Client: The target is the Spo0A C-terminal domain-containing protein from Lachnospiraceae: MENLSQLIHRLGINATYRGYHYLYRAVLLALSDEDYLLSITKKMYLDIAAYYGIPVSNVERNLRTVITICWERGNREFLTEIASYPLTFRPSAGEFIDILVAYCREHQISE

The starting design is a 78-residue minibinder: MSRTQRQTLKWHFLRIMSRRSKAELEEQGVPAEKMQYLFPTVVAEAREMVDEVAANGSISEAGIERRVDGVVRFVAAA

This is the structural model for those sequences.
């Protein structure tokens, strides 16, 4: 019975990265309201930034960092497996979050 | 439709089409070397599905199923 924290750890991202916490919250927001995925810059990132009291650019940068960690040092093979289609390049934050949200919905991961 | 909406919809169609087409091809016992044609074909179909939603507001499950059948036939015959 995998939870969201365990999923993110399987991707090679640990909780010592600020981007871990932003990613965790991004997935939860998107699970609660799909409109977050349709408005990542104007809605999702702003809500995360407001929650932590930081600039949106810091959210973007830290998300990019952990996605790069997953892609280069973490578990690219697992990421590709759950995406269900080949990933030729490192995914954008939007694509990465979309992949995780779809996986969470399929496996009934809500937290 | 915004650029972000189009991108998100494309990812959803890539996922749906890849899973369903792959499952059917594997059920049919299609040789692994033909599977190399699956992803490029799914990419083309996903783009057209996004355009269909943009033009018509939606796409039916029957329409998706017909596209899966087309992908499967093309890849199996490749």
């Amino acid at each position: 019975m995998e939870n969201l924290s365990q999923l993110i750890h399987r991707l090679g991202i640990n909780a010592t990265y600020r981007g871990y916490h932003y990613l965790y919250r991004a997935v939860l927001l998107a699970l609660s309201d799909e409109d977050y995925l349709l408005s990542i810059t104007k809605k999702m990132y702003l809500d995360i930034a407001a929650y932590y009291g930081i600039p949106v650019s810091n959210v973007e940068r830290n998300l990019r960092t952990v996605i790069t960690i997953c892609w280069e040092r973490g578990n690219r093979e697992f990421l590709t497996e759950i995406a269900s289609y080949p990933l030729t390049f490192r995914p954008s934050a939007g694509e990465f979050i979309d992949i995780l949200v779809a996986y969470c919905r399929e496996h009934q991961i809500s937290e | 439709m915004s650029r972000t909406q189009r991108q998100t919809l494309k990812w959803h169609f890539l996922r749906i089409m890849s899973r369903r087409s792959k499952a059917e091809l594997e059920e049919q016992g299609v040789p692994a070397e033909k599977m190399q044609y699956l992803f490029p074909t799914v990419v083309a179909e996903a783009r057209e599905m996004v355009d269909e939603v943009a033009a018509n507001g939606s796409i039916s499950e029957a329409g998706i199923e017909r596209r899966v059948d087309g992908v499967v036939r093309f890849v199996a015959a490749a």

Where does it sit?

Consultant: Its first helix lies across the target's helical residues Leu38, Gly94, Glu95, Asp98, Ala102 and Glu106, and a loop carrying Ser84, Tyr85 and Pro86. Its second helix also meets that loop. All structures and binding effects here are computed, not measured.

Client: The first round changes binder Leu14, which rests against target Tyr85, to Trp. Should that be avoided?

Consultant: Yes, predicted binding drops sharply, and no reliable pose emerges. The bulky indole may not fit beside the loop. The start remains our reference, the best design so far.

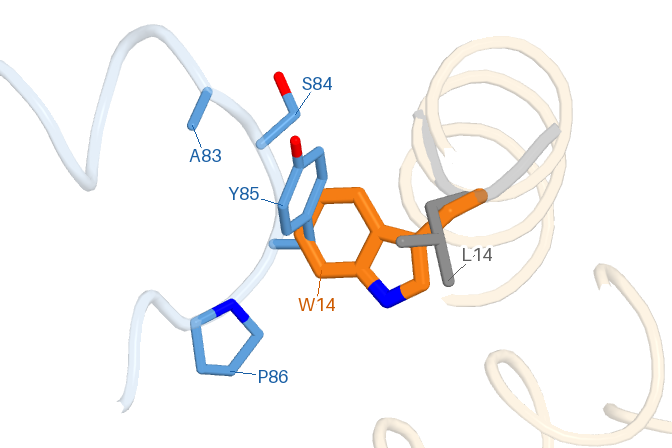
Leu14 to Trp overlaid on the reference pose, with the old side chain gray, the new one orange and target Ala83 through Pro86 blue. Here and below, any dashes link polar atoms that lie close in one sampled model; only those that persist from model to model count as bonds in the text.

Client: Binder Arg15 forms a salt bridge with target Asp98 and touches Ala102. Quick sanity check on Arg15 to Glu: gain, loss, or wash?

Consultant: A large predicted loss, with no dependable placement of the binder. A carboxylate facing target Asp98 probably turns attraction into repulsion.

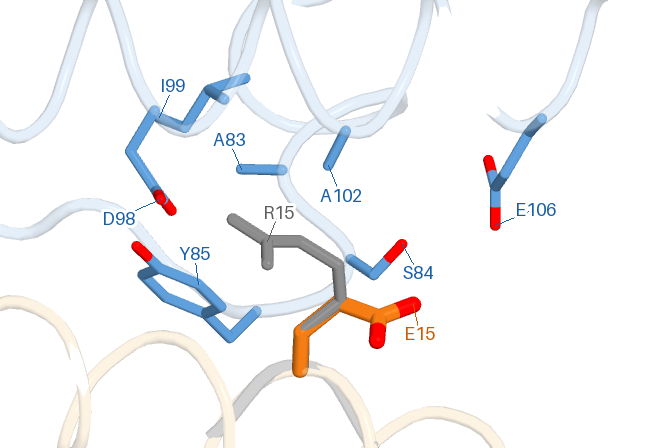
Arg15 to Glu overlaid on the reference pose, near target Asp98 and Ala102.

Client: Binder Ser18 only grazes target Ser84 and Tyr85. What does Ser18 to Tyr do to affinity?

Consultant: Predicted affinity increases greatly. Tyr18 lies against target Tyr85 and Pro86, probably covering surface that serine cannot reach. Binder Arg15 gains contact with target Tyr85 and a hydrogen bond to the Ala83 backbone, while binder Arg19 stops packing against target Ser84. This becomes the reference.

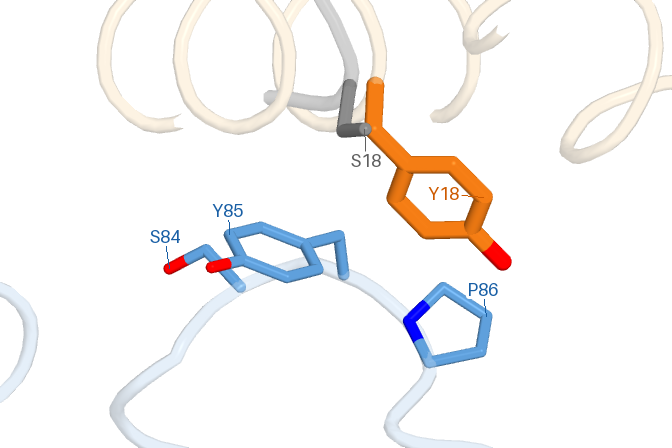
Ser18 to Tyr beside target Ser84, Tyr85 and Pro86.

Client: Binder Thr4 and Gln5 both touch target Leu38. How would Thr4 to Ala with Gln5 to Arg change engagement?

Consultant: It strengthens modelled engagement, and both substitutions carry forward. Both positions still meet target Leu38, though binder Thr8 loses its packing there, and Arg5 adds a salt bridge to target Glu34. That charge pair may explain the gain, but neither substitution is assessed alone.

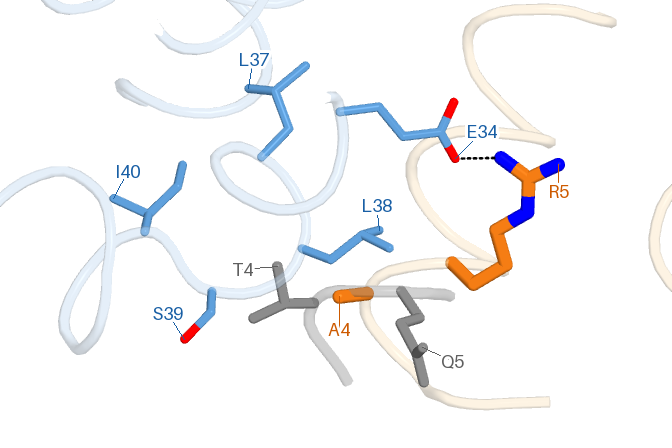
Thr4 to Ala and Gln5 to Arg near target Glu34 and Leu38.

Client: Binder Ala4 now sits against target Leu38. Does Ala4 to Leu cost us anything?

Consultant: Yes, much predicted binding is lost. Yet Leu4 reaches target Leu37, Leu38, Ser39 and Thr41, while binder Thr8 regains Leu38 and hydrogen-bonds to the Leu37 backbone. These contacts don't explain the loss; perhaps the larger side chain crowds this end of the helix.

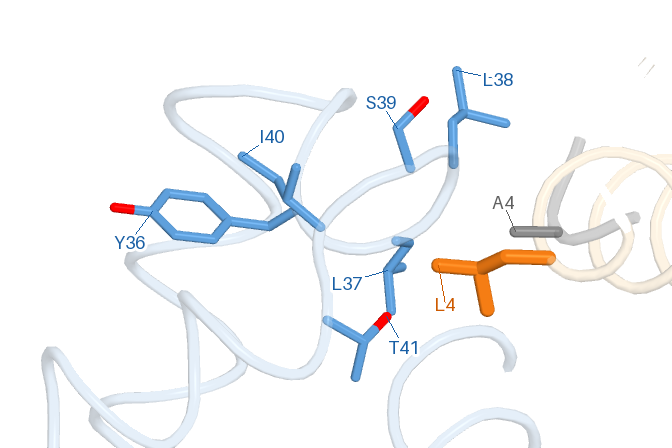
Ala4 to Leu beside target Tyr36 through Thr41.

Client: Binder Leu14 leans on target Tyr85, while binder Lys22 has no lasting contact. Should Leu14 to Glu with Lys22 to Arg be avoided?

Consultant: Yes, binding is expected to drop. Glu14 hardly reaches target Tyr85, and Arg22 finds no stable partner either. Lost hydrophobic packing is the likelier cause, although the pairing leaves that uncertain.

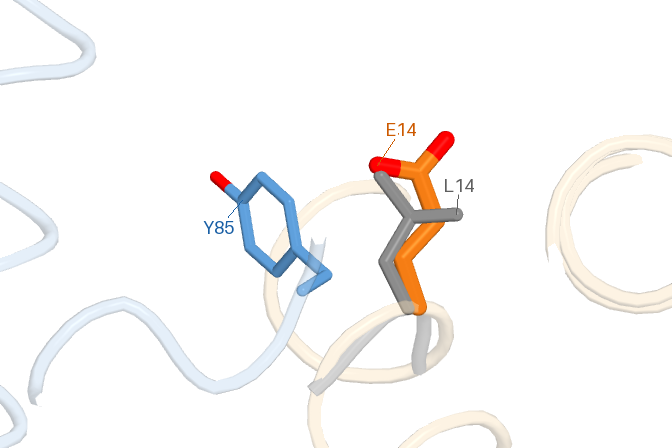
Leu14 to Glu beside target Tyr85.

Client: Binder Phe39, on the second helix, covers target Tyr85 and Pro86. Is Phe39 to Arg a gain, loss, or wash?

Consultant: A heavy loss in the predictions. Arg39 touches target Pro86 and hydrogen-bonds to its backbone, but gives up Tyr85. The new bond apparently cannot replace the packing of an aromatic ring.

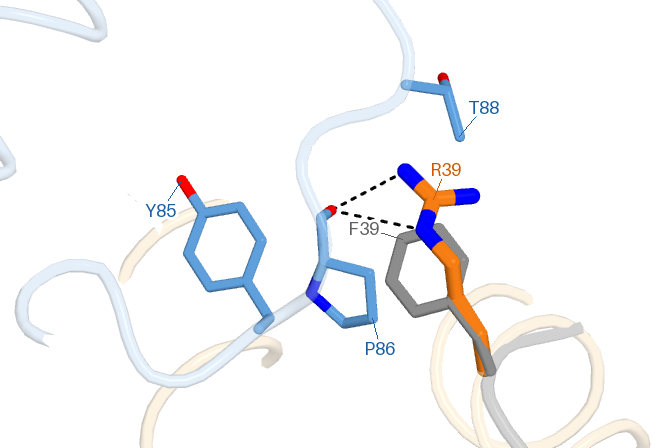
Phe39 to Arg near target Tyr85, Pro86 and Thr88.

Client: Binder Tyr18 contacts that same target pair, Tyr85 and Pro86. Evaluate the effect of Tyr18 to Arg.

Consultant: Computed affinity decreases steeply, and the binder's placement becomes uncertain. A flexible, charged side chain is presumably a poor match for those two rings.

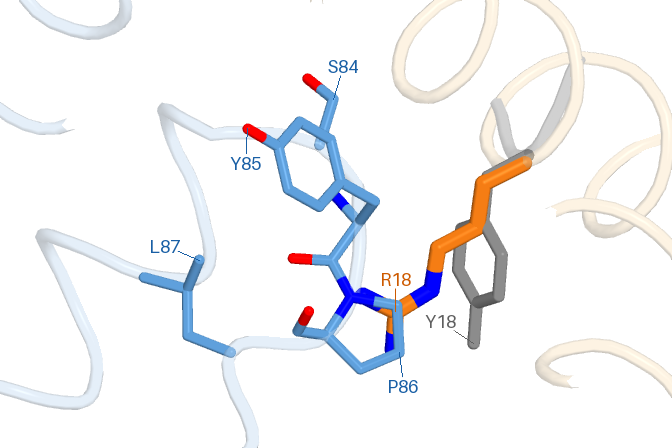
Tyr18 to Arg overlaid on the reference pose, beside target Ser84 through Leu87.

Client: Binder Thr8 skims target Leu38 and Asp98, and binder Trp11 lies over target Gly94, Glu95 and Asp98. How would Thr8 to His with Trp11 to Arg change engagement?

Consultant: It greatly weakens predicted engagement. His8 hydrogen-bonds to target Glu34 and Asp98 and touches Leu38. Arg11 keeps target Glu95 and forms a salt bridge with Asp98, but leaves Gly94, and binder Arg15 loses its bond to target Ala83. The new polar contacts may not repay the cost of shedding water and losing the ring, though either substitution could be responsible.

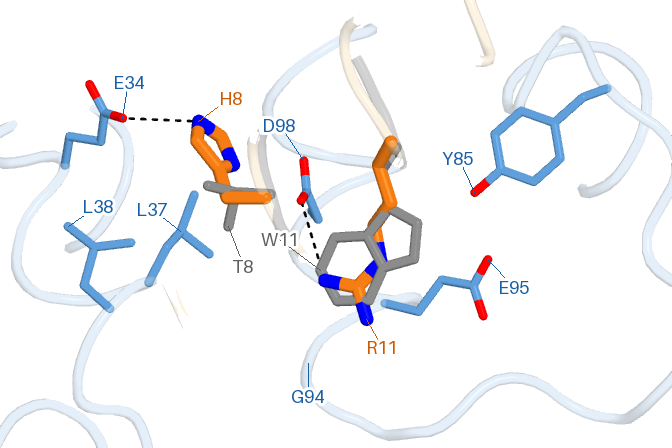
Thr8 to His and Trp11 to Arg near target Glu34, Leu38, Gly94, Glu95 and Asp98.

Client: In the reference, binder Arg15 pairs with target Asp98, bonds to the Ala83 backbone and touches Ser84, Tyr85 and Ala102. Does Arg15 to His cost us anything?

Consultant: Yes, predicted binding falls a long way, leaving no trustworthy pose. Histidine is shorter and mostly neutral so, like glutamate, it probably lacks the reach and positive charge this site favors.

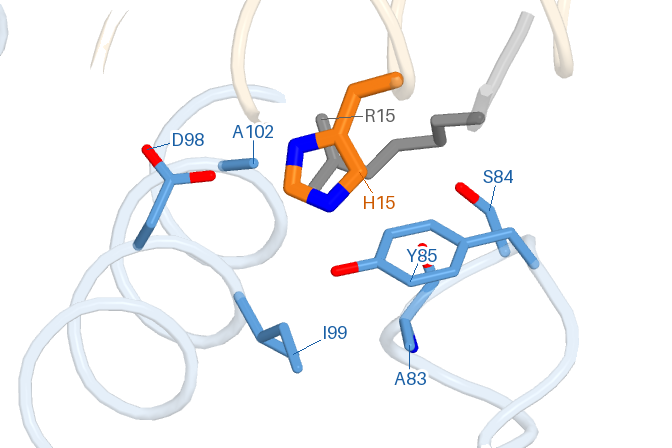
Arg15 to His among target Ala83, Tyr85, Asp98 and Ala102.

Client: Binder Arg19 hydrogen-bonds to target Ser84 and pairs with Glu106; binder Phe39 meets target Tyr85 and Pro86. Should we avoid Arg19 to Lys with Phe39 to Ala?

Consultant: Yes, modelled binding drops. Lys19 keeps the salt bridge but loses the hydrogen bond, and Ala39 retains only target Pro86. Binder Arg15 also slips off target Ser84. A looser hold on the loop seems likely, with each substitution's share unknown.

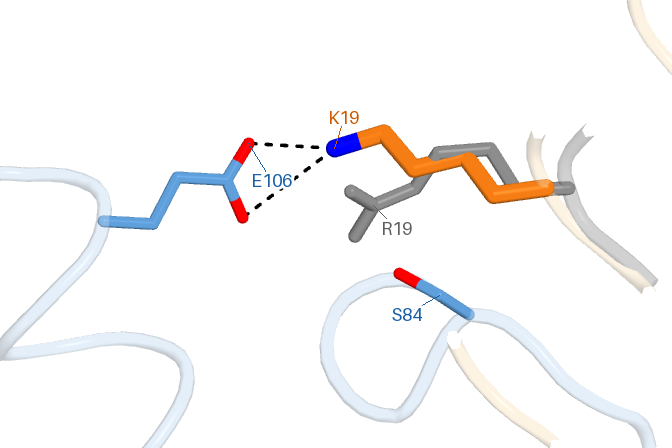
Arg19 to Lys near target Ser84 and Glu106.

Client: Binder Arg5 pairs with target Glu34 and touches Leu38, while binder Phe39 has its Tyr85 and Pro86 contacts. Arg5 to Glu with Phe39 to His: gain, loss, or wash?

Consultant: A predicted loss. Glu5 keeps target Leu38 without the salt bridge, His39 keeps only target Pro86, and binder Arg15 loses target Ser84. Both the charge reversal and the smaller, more polar ring could contribute.

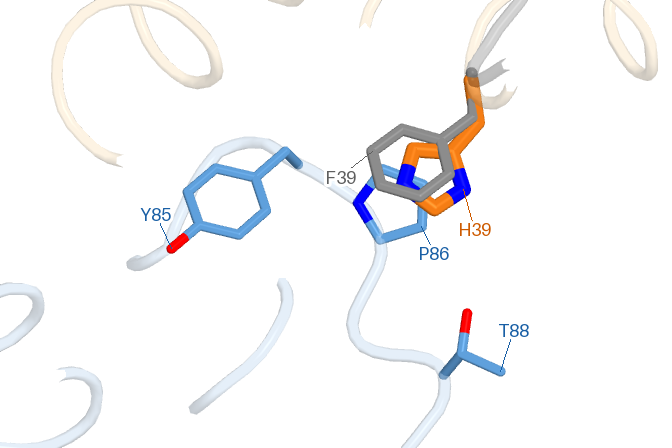
Phe39 to His near target Tyr85, Pro86 and Thr88.

Client: Binder Thr8 makes only glancing contact with target Leu38 and Asp98. Evaluate Thr8 to Leu.

Consultant: Predicted affinity increases, making this the reference. Leu8 settles against target Leu37, Leu38 and Asp98, although binder Arg15 loses contact with target Ser84. A larger nonpolar side chain plausibly fills the space beside the target's leucines.

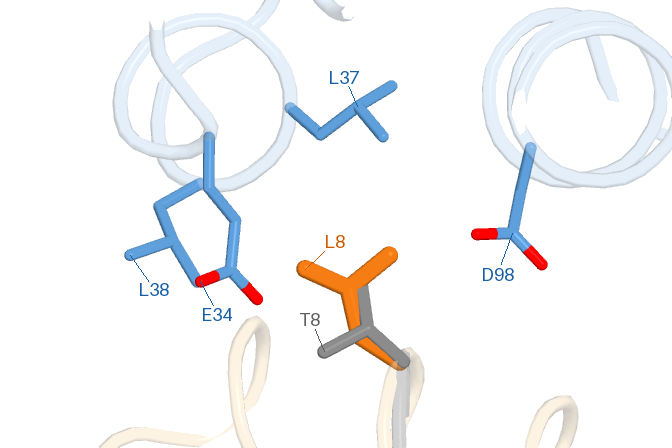
Thr8 to Leu beside target Leu37, Leu38 and Asp98.

Client: With binder Leu8 against target Leu37, Leu38 and Asp98, how would Leu8 to Arg change engagement?

Consultant: It severely weakens modelled engagement. Arg8 keeps both leucine contacts and forms salt bridges with target Glu34 and Asp98, but approaches the positive target Arg105. Binder Arg5 loses its bridge to Glu34, and binder Arg15 its bond to target Ala83. Repulsion and competition for partners probably outweigh the new bridges.

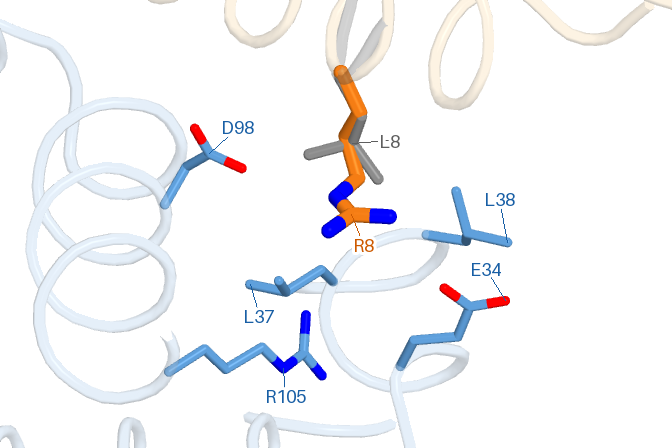
Leu8 to Arg near target Glu34, Asp98 and Arg105.

Client: Binder Tyr18 spans target Tyr85 and Pro86. Does Tyr18 to Ile cost us anything?

Consultant: Yes, a great deal of predicted binding. Ile18 touches target Tyr85 but misses Pro86, suggesting that hydrophobicity is insufficient without the ring's reach and flat face.

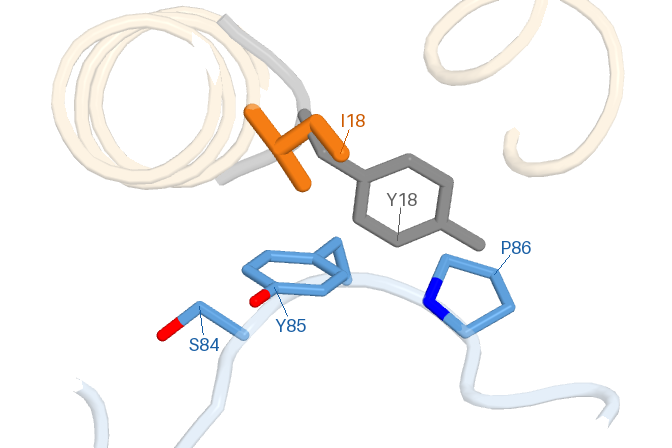
Tyr18 to Ile beside target Ser84, Tyr85 and Pro86.

Client: Binder Trp11 rests on target Gly94, Glu95 and Asp98. Should Trp11 to Tyr be avoided?

Consultant: Not necessarily; this round is predicted to be about neutral. Tyr11 loses target Gly94 but keeps Glu95 and Asp98, so a smaller aromatic ring seems adequate. The reference retains Trp11.

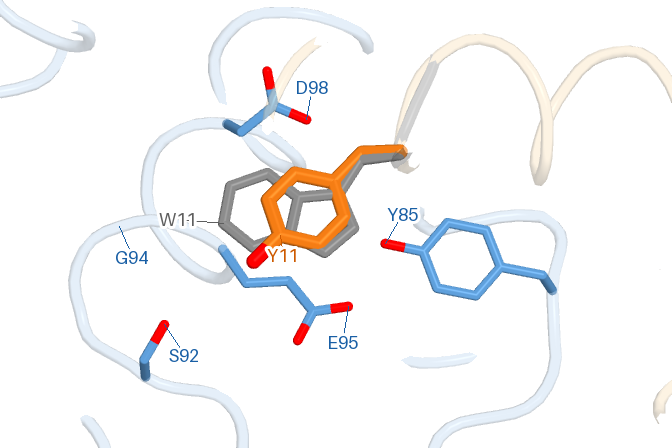
Trp11 to Tyr near target Gly94, Glu95 and Asp98.

Client: Which design ranks best overall?

Consultant: The one combining Thr4 to Ala, Gln5 to Arg, Thr8 to Leu and Ser18 to Tyr. Its interface is confidently modelled, and it is predicted to bind far better than the start: MSRARRQLLKWHFLRIMYRRSKAELEEQGVPAEKMQYLFPTVVAEAREMVDEVAANGSISEAGIERRVDGVVRFVAAA

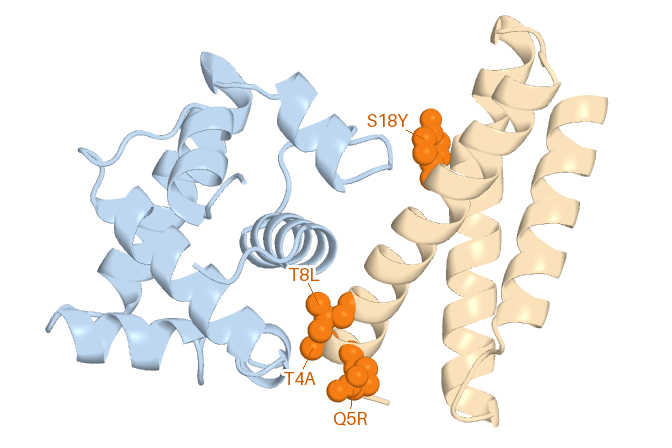
The final complex, with the target pale blue, the binder pale orange and side chains that differ from the start as orange spheres.

Client: So what does this target want from a binder?

Consultant: The predictions favor nonpolar cover for the target's Tyr85 and Pro86 loop, supplied by binder Leu14 and the aromatic Tyr18 and Phe39. They also favor arginine at binder position 15, facing target Asp98, leucine at 8, beside target Leu37 and Leu38, and tryptophan or tyrosine at 11. Binder Arg5 and Arg19 complement target Glu34 and Glu106, though their support comes only from paired substitutions.

They argue for keeping binder position 4 small, and against tryptophan at 14, glutamate or histidine at 15, isoleucine at 18, and arginine at 8, 18 or 39. Extra hydrogen bonds and salt bridges are not expected to help here when they come at the expense of a well-fitted nonpolar side chain.